Designing a minibinder against a Lactococcus helix-turn-helix regulator

The site on this Lactococcus helix-turn-helix transcriptional regulator mixes charged side chains with exposed aliphatic and aromatic ones. A binder must cover the nonpolar patches while giving nearby charges suitable partners or leaving them in water. The structures and binding effects described here, however plausible, are computed rather than measured.

Target sequence: MHKNRLKEIRLEKGLTQKQLAQSLEVSPQMVLSWEKGLRNPKESTLEKIANALDVPVDYLTGKIYQIDLTVYEPSEDDIRAVKELIDNYFKKRKK

Starting binder: SPRLSEEDIQELRDLLTELNNIRRRIIRAALAADDDGDQEEAVPKLRIIRTAMLLIIQIIRRNGGEVPPELASPQ

The binder presents two helices and a C-terminal loop. Mutated positions are always the binder's, and each step is compared with the parent sequence, the best design so far.

Step 1 makes A30→K, R47→K and A52→T. A30 hydrogen-bonds through its backbone to target K7, R47 rests on target G14, and A52 grazes target V82. The result is a predicted loss. No reliable complex emerges, so the cause cannot be located.

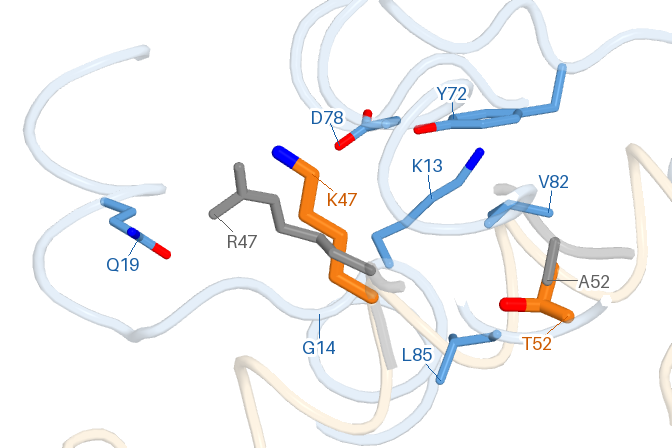
R47→K and A52→T near target K13, G14 and V82, with old side chains gray, new ones orange and target residues blue. These views use one predicted model apiece and draw its polar contacts as dashes; the text follows the consensus of the predictions, so the two can differ.

Step 2 introduces R23→Q, R50→Y and P74→W. R23 skims target E12, P74 skims target Y65 and I67, and R50 lies against target Y72 and the like-charged K13. This set is expected to enhance affinity and becomes the parent sequence. The binder shifts, and Y50 packs against target E12, K13 and Y72, hydrogen-bonding to K13, while Q23 and W74 make only light contact. Relief of charge repulsion probably contributes.

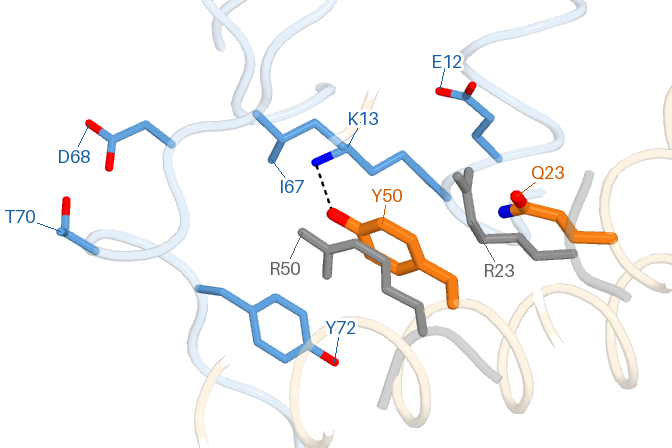
R50→Y and R23→Q near target E12, K13 and Y72.

Step 3 combines E18→K, L31→A, G37→D and S73→D. L31 packs against target N4 and K7 and S73 against target Y65, while E18 and G37 brush target Y89 and Q17, respectively. A large predicted loss follows, with the binding geometry unresolved. Shortening L31 may remove useful packing.

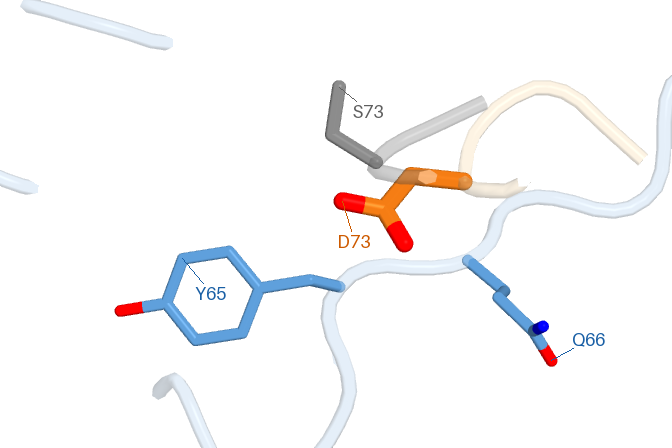
S73→D beside target Y65 and Q66.

Step 4 brings L15→I, A30→L and Q39→E. L15 rests on target Y89, A30 has its backbone bond to target K7, and Q39 now lacks a steady partner. Together they give a predicted gain and are carried forward. I15 packs on target F90, L30 keeps the bond and reaches target L11, and E39 touches L11 and forms a salt bridge with target R10. Added nonpolar cover and charge pairing plausibly both contribute. Binder R24 and R61 also pair with target E12 and D68, respectively.

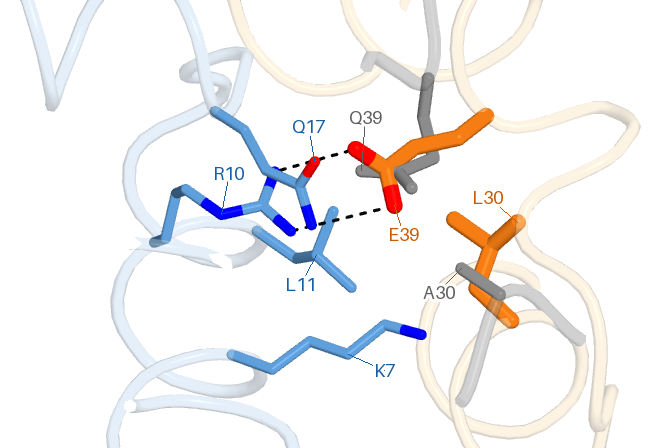
Q39→E and A30→L near target K7, R10 and L11.

In step 5, E18→L, L30→A and Q58→M replace a light contact with target F90, the leucine on target L11, and light contacts with target T70 and Y72. The combination is expected to hurt. L18 finds target Y89, but M58 has no stable partner and A30 hardly reaches K7 or L11, suggesting that alanine is too short here.

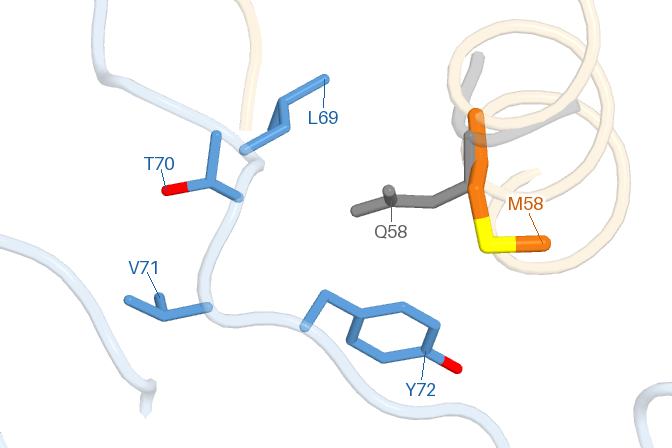
Q58→M near target L69, T70 and Y72.

Step 6 makes E18→R, L46→Q and R62→K. E18 grazes target F90, L46 packs on target L11, and R62 has no regular contact. These mutations are expected to reduce affinity sharply. R18 hydrogen-bonds to target Y89 but sits near the like-charged R93. Q46 leaves L11 for target G14 and the E12 backbone, and its new hydrogen bond may poorly replace hydrophobic packing.

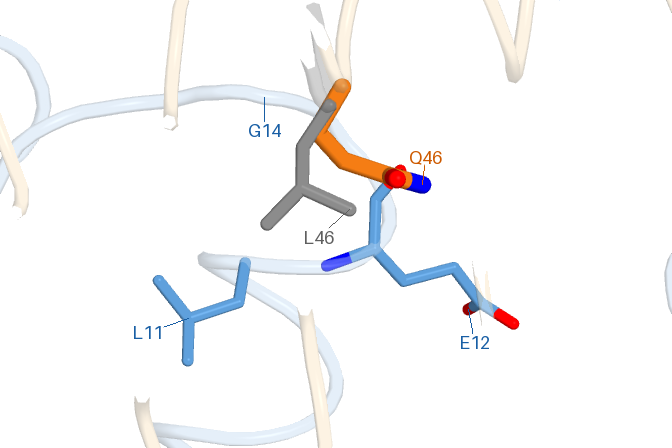
L46→Q near target L11, E12 and G14.

Step 7 tries E18→D, L31→D and Y50→R. Beyond E18's slight contact, L31 covers target N4, K7 and E8, and Y50 engages target E12 and K13. The predicted loss is large, and the binder cannot be placed with confidence. D31 near target E8 and R50 near K13 could both face repulsion.

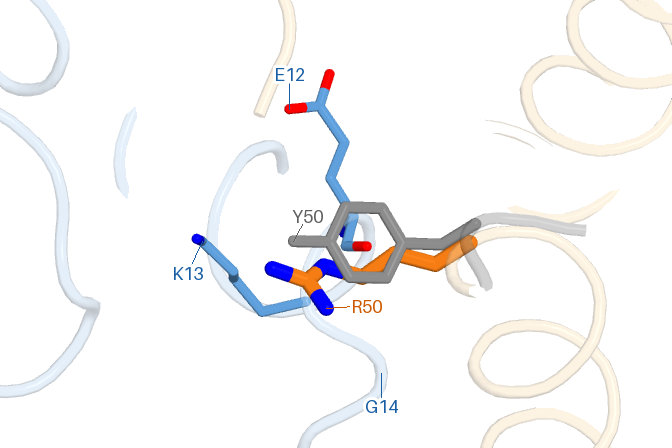
Y50→R near target E12, K13 and G14.

Step 8 combines Q23→N, I27→Y and V43→L. By now Q23 hydrogen-bonds to the target E12 backbone, I27 packs on target L11 and E12, and V43 sits against target G14, L15 and T16. This is expected to hurt badly. No dependable arrangement is found, perhaps because the larger side chains crowd close-fitting positions.

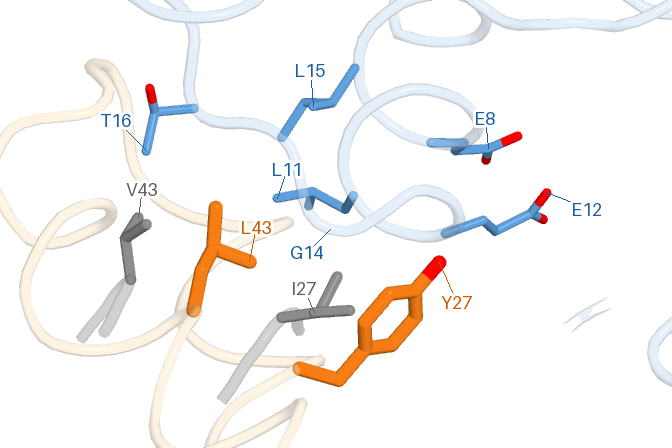
V43→L and I27→Y along target L11, E12, G14, L15 and T16.

Step 9 introduces I48→F, A72→W and Q75→F, at residues that only skim the target: I48 at L85, A72 at I67 and L69, and Q75 at Y65. Predicted affinity is essentially unchanged, and the parent sequence stays. F48 packs on target V82 and L85 and W72 on target I67, D68 and L69, while F75 finds no lasting partner. The contacts do not explain why the extra packing brings no benefit.

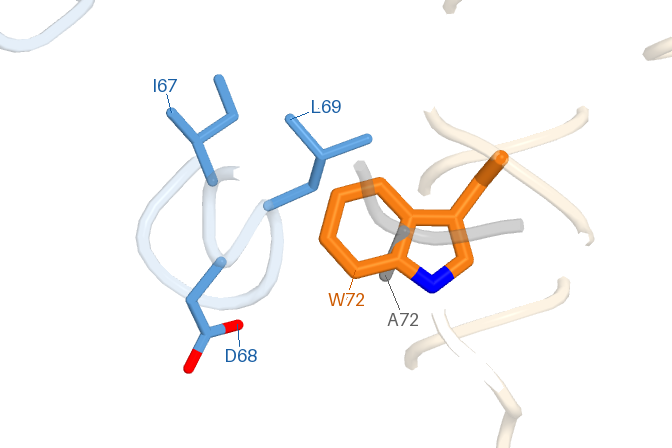
A72→W beside target I67, D68 and L69.

Step 10 makes E39→F, L46→K, A52→W and Q75→M. E39 pairs with target R10, L46 covers target L11, A52 meets target V82, and Q75 brushes target Y65. A large predicted loss results, without a credible model of the complex. Losing the salt bridge, placing charge beside L11 and adding bulk at V82 are all possible causes.

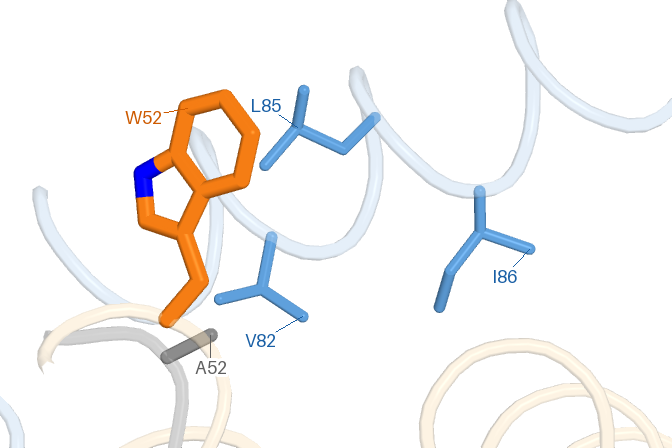
A52→W near target V82, L85 and I86.

Step 11 applies L30→A, L55→F, Q58→N and W74→F. L30 covers target L11, L55 packs on target I79 and V82, Q58 grazes target T70 and Y72, and W74 now spans target E12, Y59 and I67. The set is expected to reduce affinity. F55 trades I79 for target I86, while A30, N58 and F74 make only glancing contacts. Thinner packing at positions 30 and 74 may be responsible.

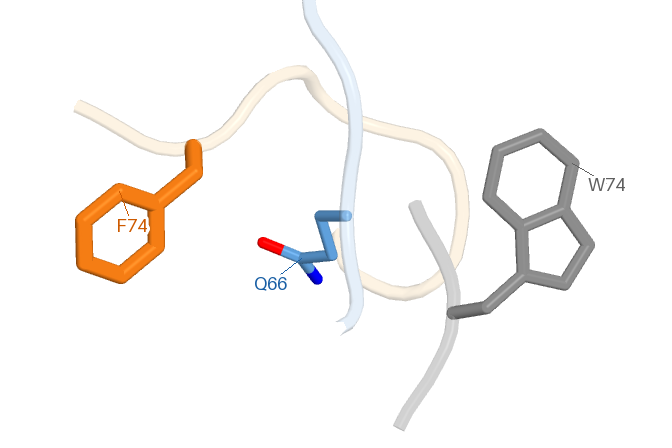
W74→F near target Q66, with the old binder laid onto the new pose.

Step 12 returns three positions to their starting residues, I15→L, L30→A and Y50→R, and adds W74→L. The outgoing residues contact target F90, L11, K13 and Y59, respectively, among others. This is a predicted loss. L15 packs on target I86 and Y89 and L74 on target I67 and L69, but A30 scarcely reaches L11. R50 again puts positive charge beside K13, a likely penalty.

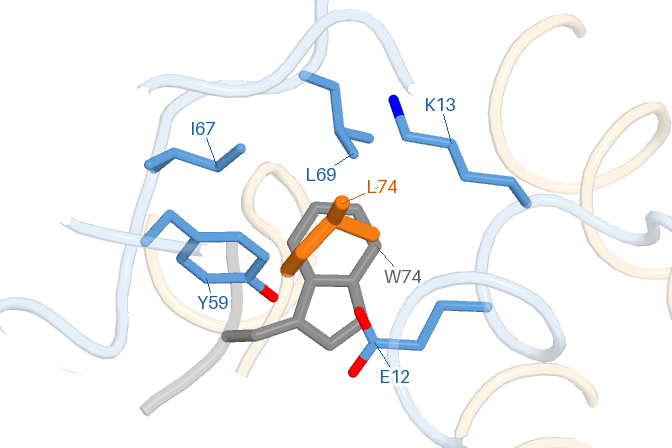
W74→L near target E12, Y59, I67 and L69, with the old binder laid onto the new pose.

Step 13 makes L31→Q, V43→S, Q58→A and R62→S. L31 covers target N4, K7 and E8, V43 covers target G14 through T16, and the other two touch little or nothing. The changes are expected to hurt. Q31 only brushes target E8 and L11, and S43 exchanges packing for a hydrogen bond to the G14 backbone. Both positions seem to suit nonpolar side chains.

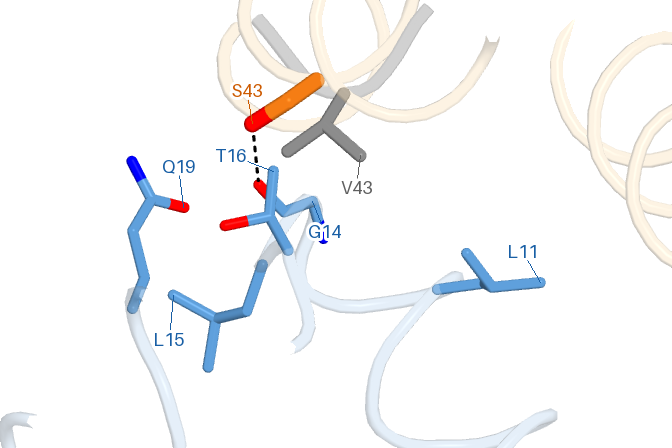
V43→S near target G14, L15 and T16.

Step 14 combines E18→D, Y50→R, S73→G and W74→F. E18 grazes target F90, Y50 bonds to target K13, S73 rests on target Q66, and W74 reaches target E12, Y59 and I67. The combination is expected to reduce affinity greatly. D18 has no steady contact, R50 faces K13, and G73 and F74 merely skim the target loop. Repulsion and lost packing probably add together.

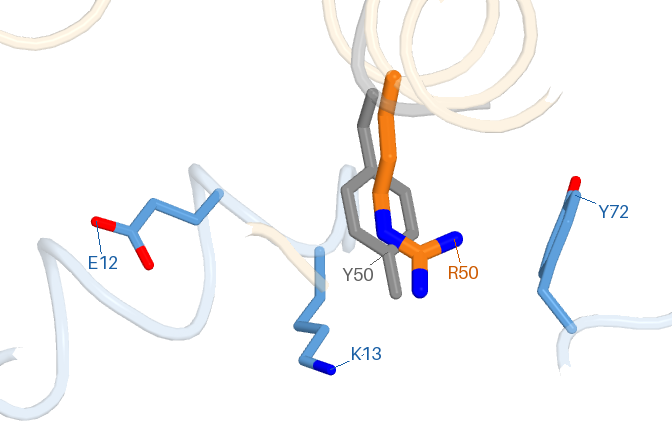
Y50→R near target E12, K13 and Y72.

Step 15 introduces I15→L, Q23→R, L30→A and W74→M, where the parent residues meet target F90, the E12 backbone, L11 and the patch around I67, respectively. The predicted loss is large. L15 moves to target Y89, and M74 packs on target E12, I67 and L69, bonding backbone to backbone with I67. However, R23 and A30 hardly touch, and binder R24, R47 and Y50 lose polar links to target E12 and K13, which may outweigh the new contacts.

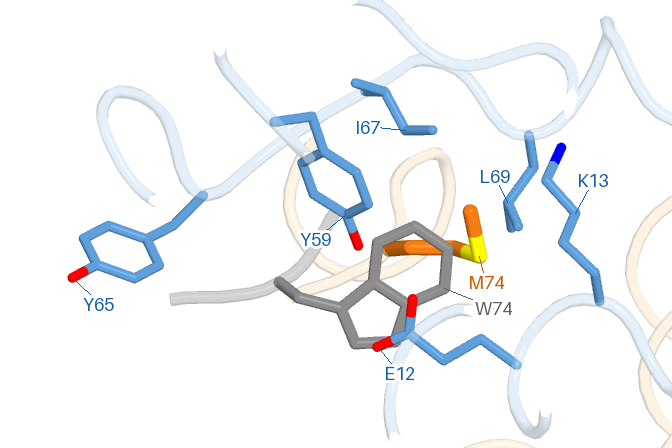
W74→M near target E12, Y59, I67 and L69.

Step 16 makes E39→A, L46→Q and Y50→F, at residues engaging target R10, L11 and K13, respectively. This is expected to hurt severely. The complex is too uncertain to inspect, but alanine cannot form the salt bridge, glutamine is polar, and phenylalanine lacks tyrosine's hydrogen-bonding hydroxyl.

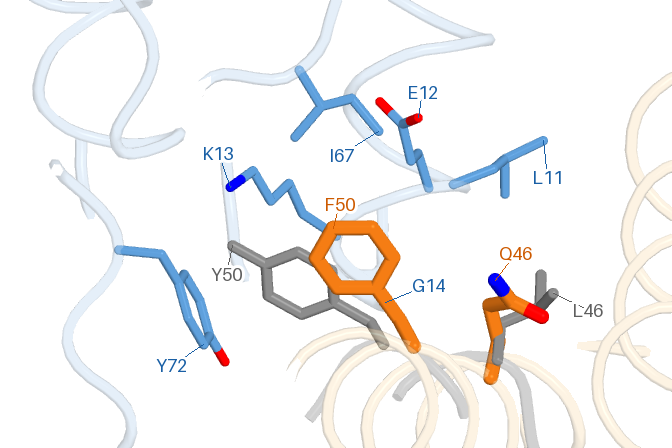
Y50→F and L46→Q near target L11, E12 and K13.

Step 17 tries L19→F, L46→R and A72→S. L19 has no steady target partner, L46 covers target L11, and A72 skims target I67 and L69. The outcome is a large predicted loss with no well-defined complex. Every polar or charged replacement of L46 accompanies such a loss, suggesting a need for hydrophobic contact, although none is tested alone.

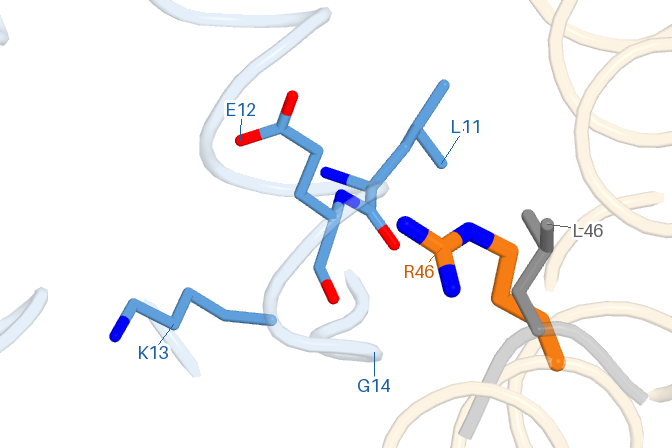
L46→R near target L11, E12 and G14.

Step 18 combines D8→E, E18→D, L71→A and Q75→N. D8 and L71 lack steady target contacts, while E18 grazes target F90 and Q75 grazes target Y65. The set is expected to enhance affinity greatly and is retained. N75 still only brushes Y65, and the other new residues have no regular partners, so their contacts do not explain the gain. Elsewhere, binder L54 gains packing on target E73 and P74, and binder I57 on target L69, while contacts with target F90 and I86 lapse. An indirect change in how the binder sits is possible. E18→D also appears in two large predicted losses, so it cannot be credited on its own.

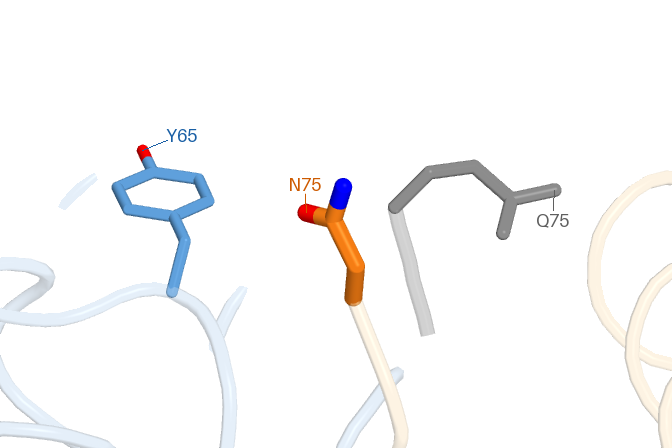
Q75→N beside target Y65.

The best design carries the mutations of steps 2, 4 and 18. It has a confidently modelled interface and a large predicted gain over the start.

Final binder: SPRLSEEEIQELRDILTDLNNIQRRIIRALLAADDDGDEEEAVPKLRIIYTAMLLIIQIIRRNGGEVPPEAASWN

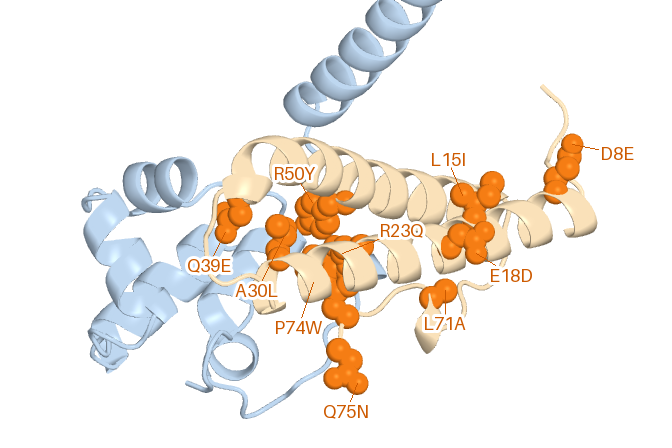
The final complex, with the target pale blue, the binder pale orange and side chains that differ from the start as orange spheres.

The predictions favor nonpolar cover of target L11 by binder I27, L30 and L46, with L31 against target N4, K7 and E8 and a compact V43 against target G14 through T16. Around this patch they favor complementary polar groups: binder E39 at target K7 and R10, R24 at target E8 and E12, Q23 at the target E12 backbone, and Y50 at target K13. Binder R47 bonds to the K13 backbone and pairs with target D78. Further along, aliphatic binder L54, L55 and I57 cover the target between L69 and I79, and a large aromatic, binder W74, reaches target E12, K13, I67 and L69.

Because mutations come in groups, each preference remains an inference. The predictions argue against arginine at binder position 50, polar or charged residues at 31 and 46, alanine at 30, loss of the acid at 39, and smaller side chains at 74.